# Recognizing a polar helical face of molybdopterin converting factor subunit 1

This site on molybdopterin converting factor subunit 1 was largely helical and mixed arginines and side-chain amides with small nonpolar patches. An antibody Fv had to cover that surface while replacing the hydrogen bonds its polar groups would otherwise make with water. All structures and binding outcomes here were computed, with predicted interfaces standing in for measurements.

Target: MKVRILYFARLRETLSIDEETIELPERTTVETLLGILKNRHQALRRLRFLVAVNAEYASPNRGLREGDVIALFPPVSGG

Starting Fv: VH: EVQLQQSGTVLARPGASVKMSCEASGYTSTNVDIHWVKQRPGQGLEWIGAIHIPVGATSYIQKFKGKAKLTAVTSTTSVYMELSSLTNEDSAVYYCTLNDADDDEEYWGQGTLVTVSA VL: EIVLTQSPVTLSVTPGDSVSLSCRASRDILDVLHWFQQTSHESPRLLIKYASELESGIPSRFSGSGSGTDFTLSINSVETEDFGMYFCQQVLTQPYTFGGGTKLEIK

Computed backbone of the complex, before any changes:
């Protein structure tokens, strides 16, 4: 299955990547995807960020589906 | 203790292919990468690429796309790198490394020497 | 691809000297840079993580500093086992890249 990763704000600027597409086995979880991303971009181990799947918070155990959109964005603590 | 065991020395002819192995043991994380690094005699280190375990997702530096192929066997902790269309510039030591996404620990194998000669 | 330039290429010193090795990145990589040592015919070993974090088991005479594009590995009072090659590596994002290395040799 294919999923689409979007990087926002400081994450996008730091990585110089707006988005990427990743092909994953069926039923790959959000937690596993984050591990893959932190292995592709070790900068993500040093930055704080929030994760949304299709514009909603998702549990680490949530299974991903074909065409899911995963957004990574920094926490906003006042501007 | 974490150990990476690499396959033995390879002697090959130009134009052939070689497949070498990296067998990891003693680690407990379920979210690791195996990376491959080339070092020609008397020269620096070159990152080739990585494969994620258990998913098998790969990444390569452009120079090695089409040259190197990383695969993993999901029933074991073995990772393979195949180098194709060998030339004498492929003569080098090839290291595998294990990197854990969750604790930033890194382990190195002992290296596999590949010698390509006519 | 992010290019790392190490200098000097070779540094000749006497045991007891203190030295600094430079690594410069072609773009801002925050602190996401590691330093490795390779002595003799052995595999490289990790010395410093994230520019300044000393790896467990590494002697305290090794230290790292810098962020952004300019990074330094320092060895306070070089010992005979320290002679060998030193490499920096950026791990900001794949593809990862290494610097060309600095050879630390006995004068």
């Amino acid at each position: 299955m294919k999923v689409r990763i979007l990087y926002f704000a400081r994450l996008r600027e730091t990585l110089s990547i707006d988005e990427e597409t990743i092909e994953l086995p069926e039923r790959t979880t959000v937690e596993t995807l984050l591990g893959i991303l932190k292995n592709r971009h070790q900068a993500l181990r040093r930055l704080r960020f929030l994760v949304a799947v299709n514009a909603e918070y998702a549990s680490p155990n949530r299974g991903l589906r074909e065409g899911d959109v995963i957004a990574l964005f920094p926490p906003v603590s006042g501007g | 203790e974490v150990q990476l065991q690499q396959s033995g020395t390879v002697l090959a002819r130009p134009g052939a292919s070689v497949k070498m192995s990296c067998e990891a043991s003693g680690y407990t994380s379920t979210n690791v990468d195996i990376h491959w690094v080339k070092q020609r005699p008397g020269q620096g280190l070159e990152w080739i690429g990585a494969i994620h375990i258990p998913v098998g997702a790969t990444s390569y530096i452009q120079k090695f796309k089409g040259k190197a192929k990383l695969t993993a066997v999901t029933s074991t902790t073995s990772v393979y790198m195949e180098l194709s269309s060998l030339t004498n510039e492929d003569s080098a030591v090839y290291y595998c490394t294990l990197n854990d996404a969750d604790d930033d620990e890194e382990y190195w194998g002992q290296g596999t020497l590949v010698t390509v000669s006519a | 691809e992010i290019v790392l330039t190490q200098s000097p290429v070779t540094l000749s010193v006497t045991p007891g000297d203190s030295v600094s090795l430079s690594c410069r990145a072609s773009r801002d990589i925050l602190d996401v840079l590691h330093w490795f040592q390779q002595t003799s015919h052995e595999s490289p070993r990790l010395l410093i993580k994230y520019a300044s974090e000393l790896e467990s088991g590494i002697p305290s005479r090794f230290s790292g500093s810098g962020s952004g594009t300019d990074f330094t590995l320092s060895i306070n009072s070089v010992e005979t086992e320290d002679f060998g090659m030193y490499f920096c590596q950026q791990v900001l994002t794949q593809p990862y890249t290494f610097g060309g290395g600095t050879k630390l040799e006995i004068k």

Heavy- and light-chain residues carry the prefixes H: and L:, and target residues carry none. Numbering is sequential along each chain. Each round modified the running best and was compared with it.

## Round 1: L:Tyr50Trp/L:Tyr96Thr

L:Tyr50Trp/L:Tyr96Thr scored about level with the starting design, which remained the running best. The larger ring at L:50 kept its contact with Arg46 and reached Arg45. Threonine lost tyrosine's hydrogen bond to the Asn39 backbone and its packing against Gln42. Gain and loss may have cancelled, or both may have mattered little.

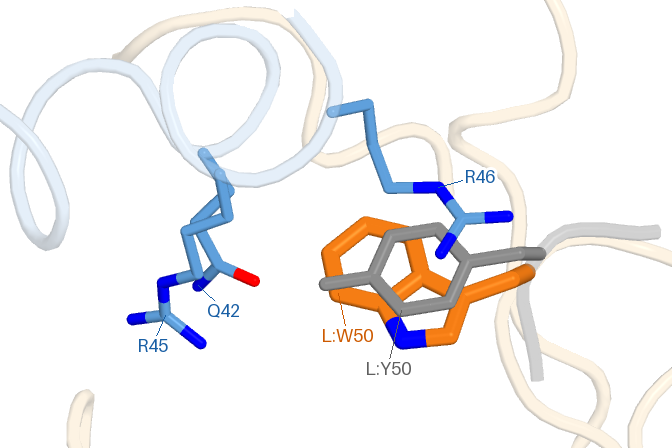
L:Tyr50Trp beside Gln42, Arg45 and Arg46, with the old side chain gray, the new one orange and target residues blue. Each close-up shows one of several predicted models, with close polar atoms joined by dashes; the text goes by what most predictions agree on, which may be fewer bonds.

## Round 2: H:His52Tyr/H:Ala57Val

H:His52Tyr/H:Ala57Val came out ahead in the prediction and became the running best. Histidine had touched only Ile36, whereas tyrosine spread across Gly35, Ile36 and Asn39. Valine also reached Ile36, where alanine had merely grazed Arg40. Lacking a side chain, Gly35 leaves room for a ring against the helix, so fuller coverage of this patch plausibly helped, though neither mutation was tested alone.

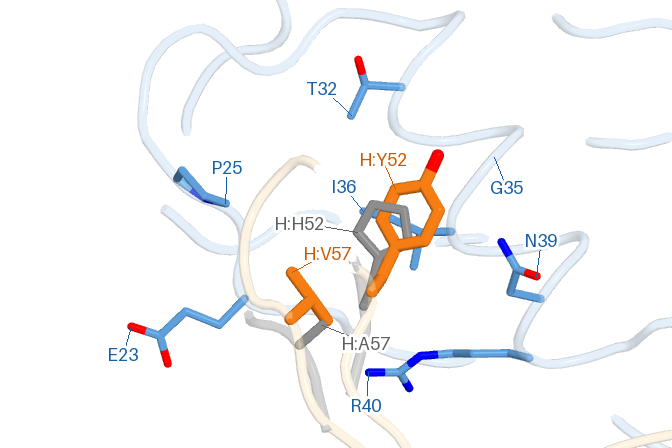
H:His52Tyr/H:Ala57Val near Pro25, Gly35, Ile36 and Asn39.

## Round 3: H:Ala101Gln/L:Asp31Glu

H:Ala101Gln/L:Asp31Glu was strongly favored by the calculation and was carried forward. Alanine in CDR-H3 had hardly reached the target. Glutamine hydrogen-bonded to the Gly35 backbone and lay against Gly35, Lys38 and Arg45, while H:Asp33 gained a salt bridge to Arg45. L:Glu31 lost aspartate's salt bridge to Arg46. The contacts suggested glutamine as the source of the gain without isolating it.

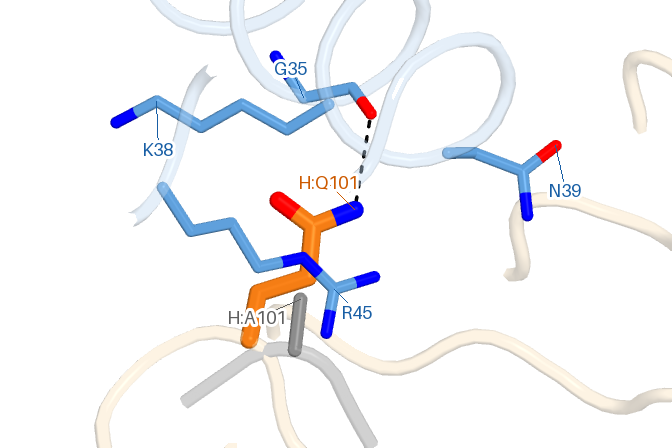
H:Ala101Gln with Gly35, Lys38, Asn39 and Arg45.

## Round 4: H:Gln101Ala/L:Gln94Leu

H:Gln101Ala/L:Gln94Leu scored far below the running best. Alanine retained only contact with Arg45. Leucine in CDR-L3 still touched Arg40 but lost the hydrogen bonds to Asn39 and the Arg40 backbone. Removing amides from both positions probably left target polar groups poorly satisfied.

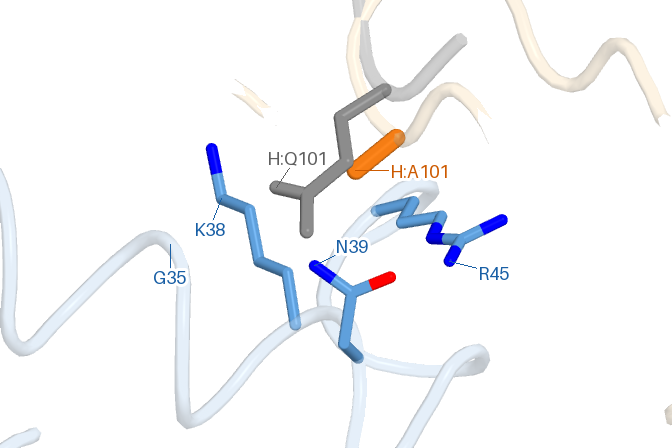
H:Gln101Ala facing Gly35, Lys38, Asn39 and Arg45.

## Round 5: L:Tyr96Glu

L:Tyr96Glu was predicted to be damaging. Glutamate hydrogen-bonded to Gln42 but gave up tyrosine's packing there and its bonds to the target backbone. Since threonine had been tolerated in round 1, albeit in another background, the cost may have come from burying a charge near backbone carbonyls.

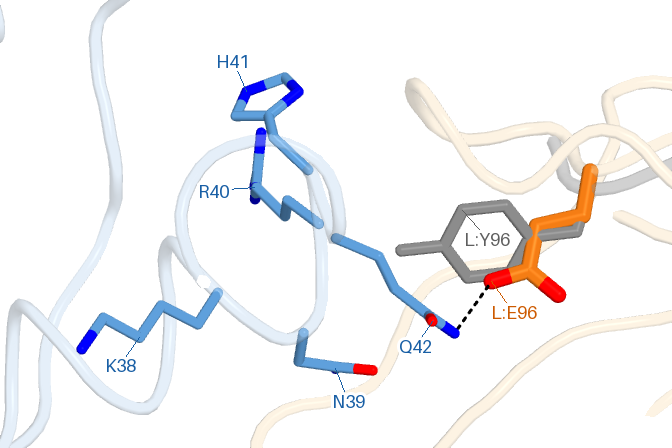
L:Tyr96Glu alongside the target segment from Lys38 to Gln42.

## Round 6: L:Leu30Trp/L:Glu53Asp

The calculation was essentially indifferent to L:Leu30Trp/L:Glu53Asp, and the running best stood. Tryptophan extended the Thr14 contact to Glu13, and the shorter acid preserved the salt bridge to Arg46. Extra surface at this edge apparently offered little.

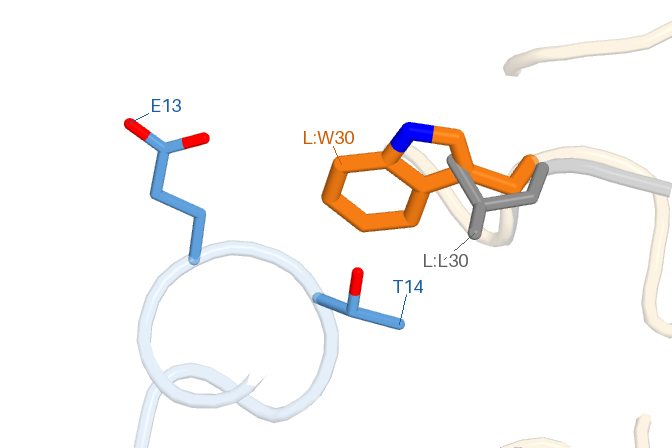
L:Leu30Trp next to Glu13 and Thr14.

## Round 7: H:Tyr52His/H:Gln101Ala

Restoring starting residues with H:Tyr52His/H:Gln101Ala put the design far behind in the prediction. Both positions withdrew from Gly35, and the H:Asp33 salt bridge to Arg45 disappeared. Because H:Val57 and L:Glu31 remained, the result supported the joint value of tyrosine and glutamine.

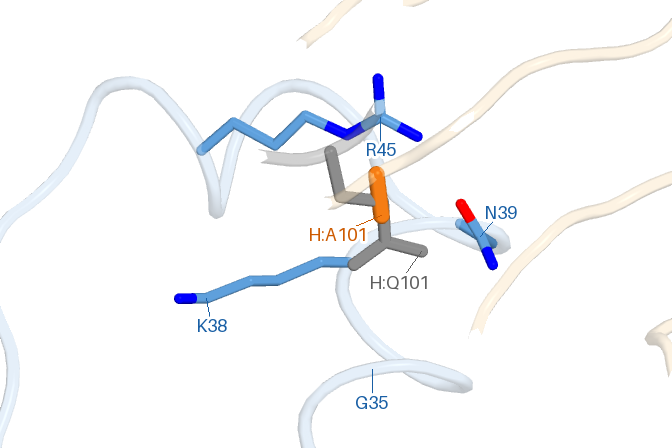
H:Gln101Ala opposite Gly35, Lys38, Asn39 and Arg45.

## Round 8: L:Tyr50Gln/L:Leu92Tyr

L:Tyr50Gln/L:Leu92Tyr was heavily disfavored by the calculation. Glutamine still touched Arg46 but lacked the hydrogen bond L:Tyr50 now made to Gln42. L:Tyr92 added packing and a hydrogen bond at Thr14, yet H:Asp33 lost its bond to Asn39. Either removing the ring beside Arg46 or crowding CDR-L3 could have been responsible.

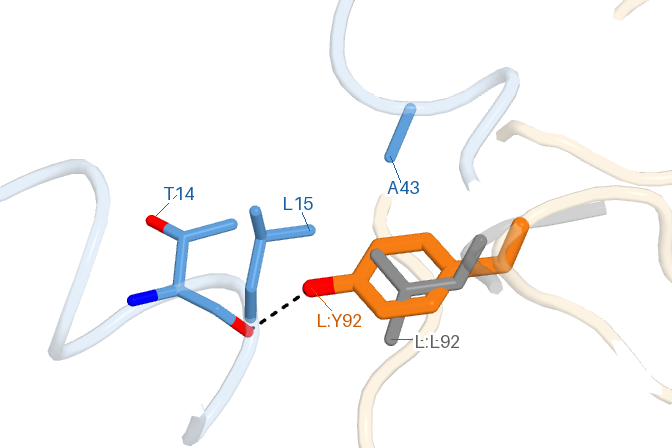
L:Leu92Tyr among Thr14, Leu15 and Ala43.

## Round 9: H:Tyr52Met/L:Arg27Phe

H:Tyr52Met/L:Arg27Phe scored well below the running best, by a large margin. Methionine preserved contact with Gly35 and Ile36, although a flexible chain may fit there less snugly than a ring. Phenylalanine rested on Ser16 but could not replace arginine's hydrogen bonds to Ser16 and the Thr14 backbone. The H:Asp33 bond to Asn39 was again lost.

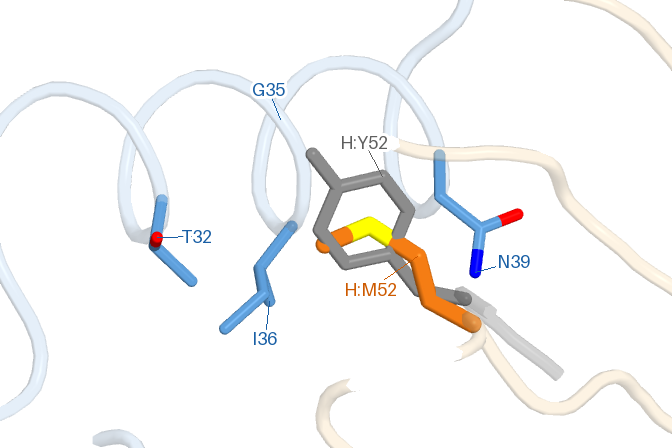
H:Tyr52Met against Thr32, Gly35, Ile36 and Asn39.

## Round 10: L:Val32Phe

L:Val32Phe was predicted to be advantageous and gave a new running best. Valine had touched Ala43, and phenylalanine reached Arg46 as well. Elsewhere, H:Asp104 gained a salt bridge to Arg46, while H:Asn99 lost a hydrogen bond to Arg45. Aromatic faces suit arginine's flat, charged end, which may explain the benefit of this single mutation.

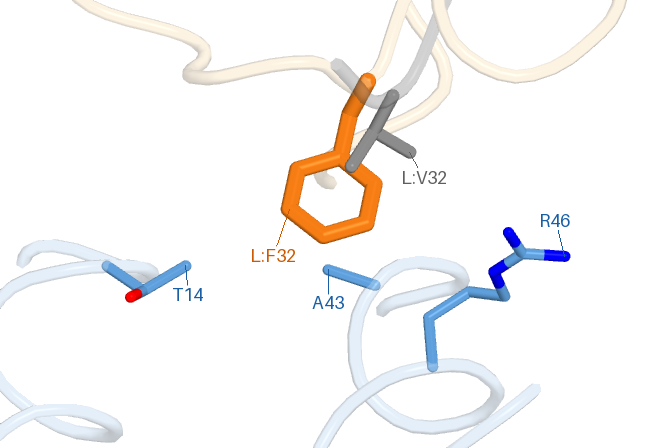
L:Val32Phe with Thr14, Ala43 and Arg46.

## Round 11: H:Asp33Tyr/H:Tyr52Leu

H:Asp33Tyr/H:Tyr52Leu came out far behind in the prediction. H:Tyr33 packed against Ile36 and Asn39 but surrendered aspartate's hydrogen bond to Asn39 and salt bridge to Arg45. Leucine at H:52 retained only Ile36. A neighboring ring apparently could not make up for the combined loss of charge pairing and Gly35 coverage.

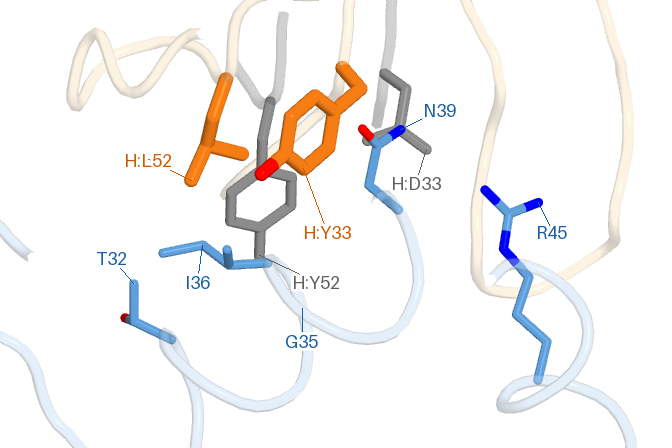
H:Asp33Tyr/H:Tyr52Leu near Gly35, Ile36, Asn39 and Arg45.

## Round 12: L:Tyr50Leu/L:Thr93Ala

The calculation strongly disfavored L:Tyr50Leu/L:Thr93Ala. Leucine maintained contact with Arg46 without a ring or a bond to Gln42. Alanine lost threonine's hydrogen bonds to His41 and the Arg40 backbone. Either change could have accounted for the decline.

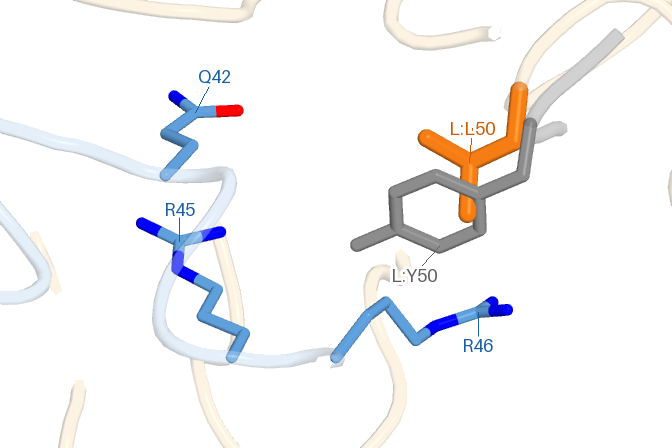
L:Tyr50Leu beside Gln42, Arg45 and Arg46.

## Round 13: H:Asn99Arg/L:Leu92Phe

H:Asn99Arg/L:Leu92Phe scored below the running best. Arginine bonded to Gln42, which asparagine had only brushed, and phenylalanine extended packing from Thr14 to Leu15 and Ala43. However, H:Asp33 lost its bonds to Asn39 and Arg45. The added positive charge near Arg45, or the bulk of either residue, may have disturbed that arrangement.

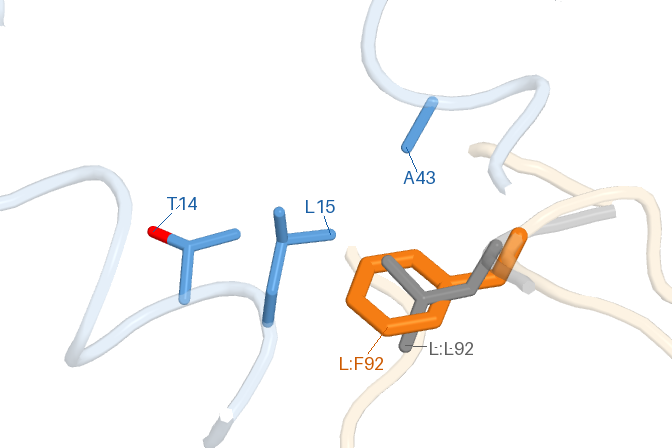
L:Leu92Phe by Thr14, Leu15 and Ala43.

## Round 14: H:Asp33Trp/L:Glu53Gln

H:Asp33Trp/L:Glu53Gln was predicted to be severely damaging. The mutations removed acids that had paired with Arg45 and Arg46, respectively. No reliable bound arrangement emerged, so the new contacts could not be interpreted.

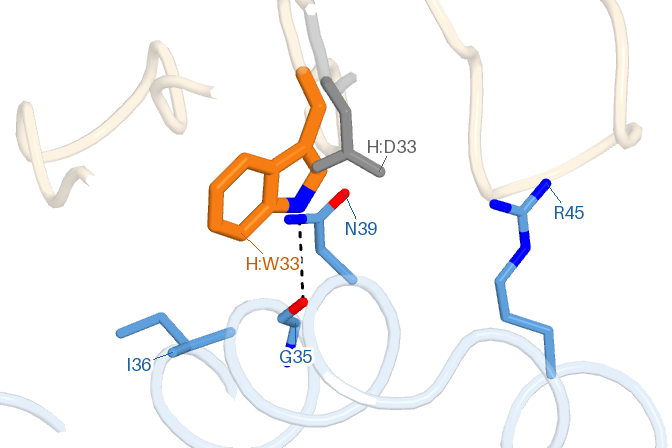
H:Asp33Trp with Gly35, Ile36, Asn39 and Arg45.

## Round 15: H:Gln101Ala/L:Gln94Leu

Applied to the design containing L:Phe32, H:Gln101Ala/L:Gln94Leu again fell far behind in the prediction. Leucine kept the main-chain bond to Arg40 this time, but the glutamine bonds to Gly35 and Asn39 vanished, reinforcing the case for side-chain amides.

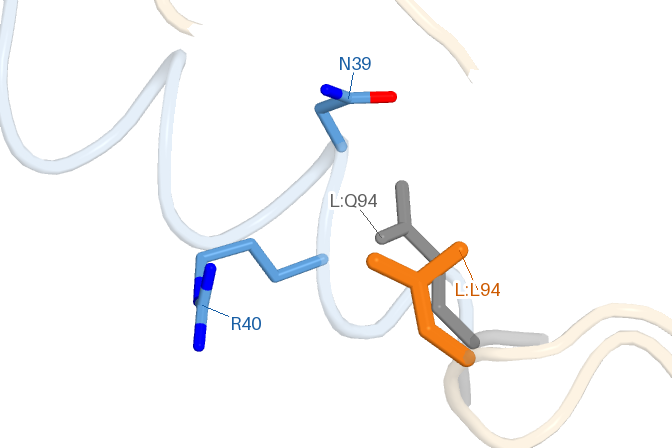
L:Gln94Leu against Asn39 and Arg40.

## Round 16: L:Tyr50Phe

L:Tyr50Phe was predicted to be tolerated, with no real gain, and was not retained. The ring stayed against Arg46. Losing the hydroxyl's bond to Gln42, along with the H:Asp33 salt bridge to Arg45, had little apparent cost.

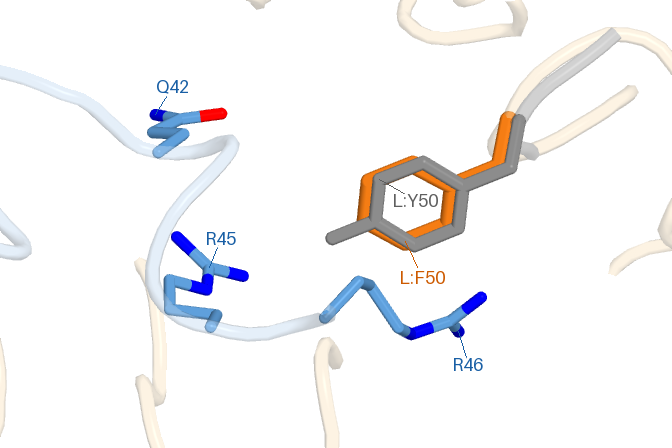
L:Tyr50Phe near Gln42, Arg45 and Arg46.

## Round 17: L:Tyr50Trp

L:Tyr50Trp alone scored on a par with the running best, which stayed in place. Tryptophan likewise kept the Arg46 contact without bonding to Gln42. Aromatic character seemed sufficient here, although the nonaromatic alternatives had only been tested alongside other mutations.

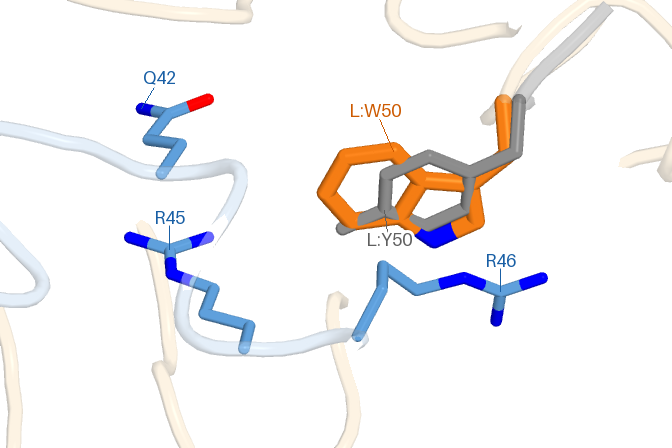
L:Tyr50Trp with Gln42, Arg45 and Arg46.

## What the target wants from a binder

The best design came from round 10 and scored far above the start, with a confidently predicted interface. It carried H:His52Tyr/H:Ala57Val/H:Ala101Gln/L:Asp31Glu/L:Val32Phe.

Final Fv: VH: EVQLQQSGTVLARPGASVKMSCEASGYTSTNVDIHWVKQRPGQGLEWIGAIYIPVGVTSYIQKFKGKAKLTAVTSTTSVYMELSSLTNEDSAVYYCTLNDQDDDEEYWGQGTLVTVSA VL: EIVLTQSPVTLSVTPGDSVSLSCRASRDILEFLHWFQQTSHESPRLLIKYASELESGIPSRFSGSGSGTDFTLSINSVETEDFGMYFCQQVLTQPYTFGGGTKLEIK

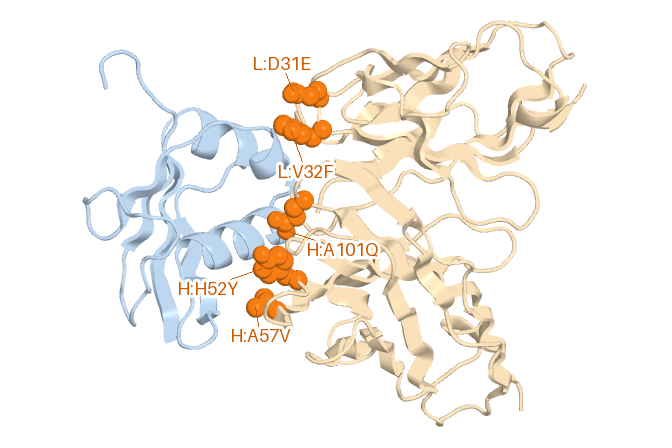
The whole final complex, with the target pale blue, the binder pale orange and side chains that differ from the start as orange spheres.

The predictions favored covering the patch around Gly35 and Ile36 with H:Tyr52 and H:Val57, with H:Gln101 reaching the Gly35 backbone. Along Asn39 to Gln42, they favored designs with hydrogen-bonding side chains: H:Asp33, L:Thr93, L:Gln94 and L:Tyr96. Around Arg45 and Arg46, the preferred combination was acids at H:33, H:104 and L:53 with rings at L:32 and L:50, where tyrosine, phenylalanine and tryptophan were interchangeable.

The calculations argued against an acid at L:96 and, less cleanly, against rings at H:33 or L:92, arginine at H:99, nonaromatic residues at H:52 or L:50, and nonpolar replacements for L:Arg27, L:Thr93, L:Gln94 or H:Gln101. That evidence came from paired mutations. Added bulk was favored where the surrounding polar network largely survived, and every variant that lost the H:Asp33 hydrogen bond to Asn39 came out behind in the prediction.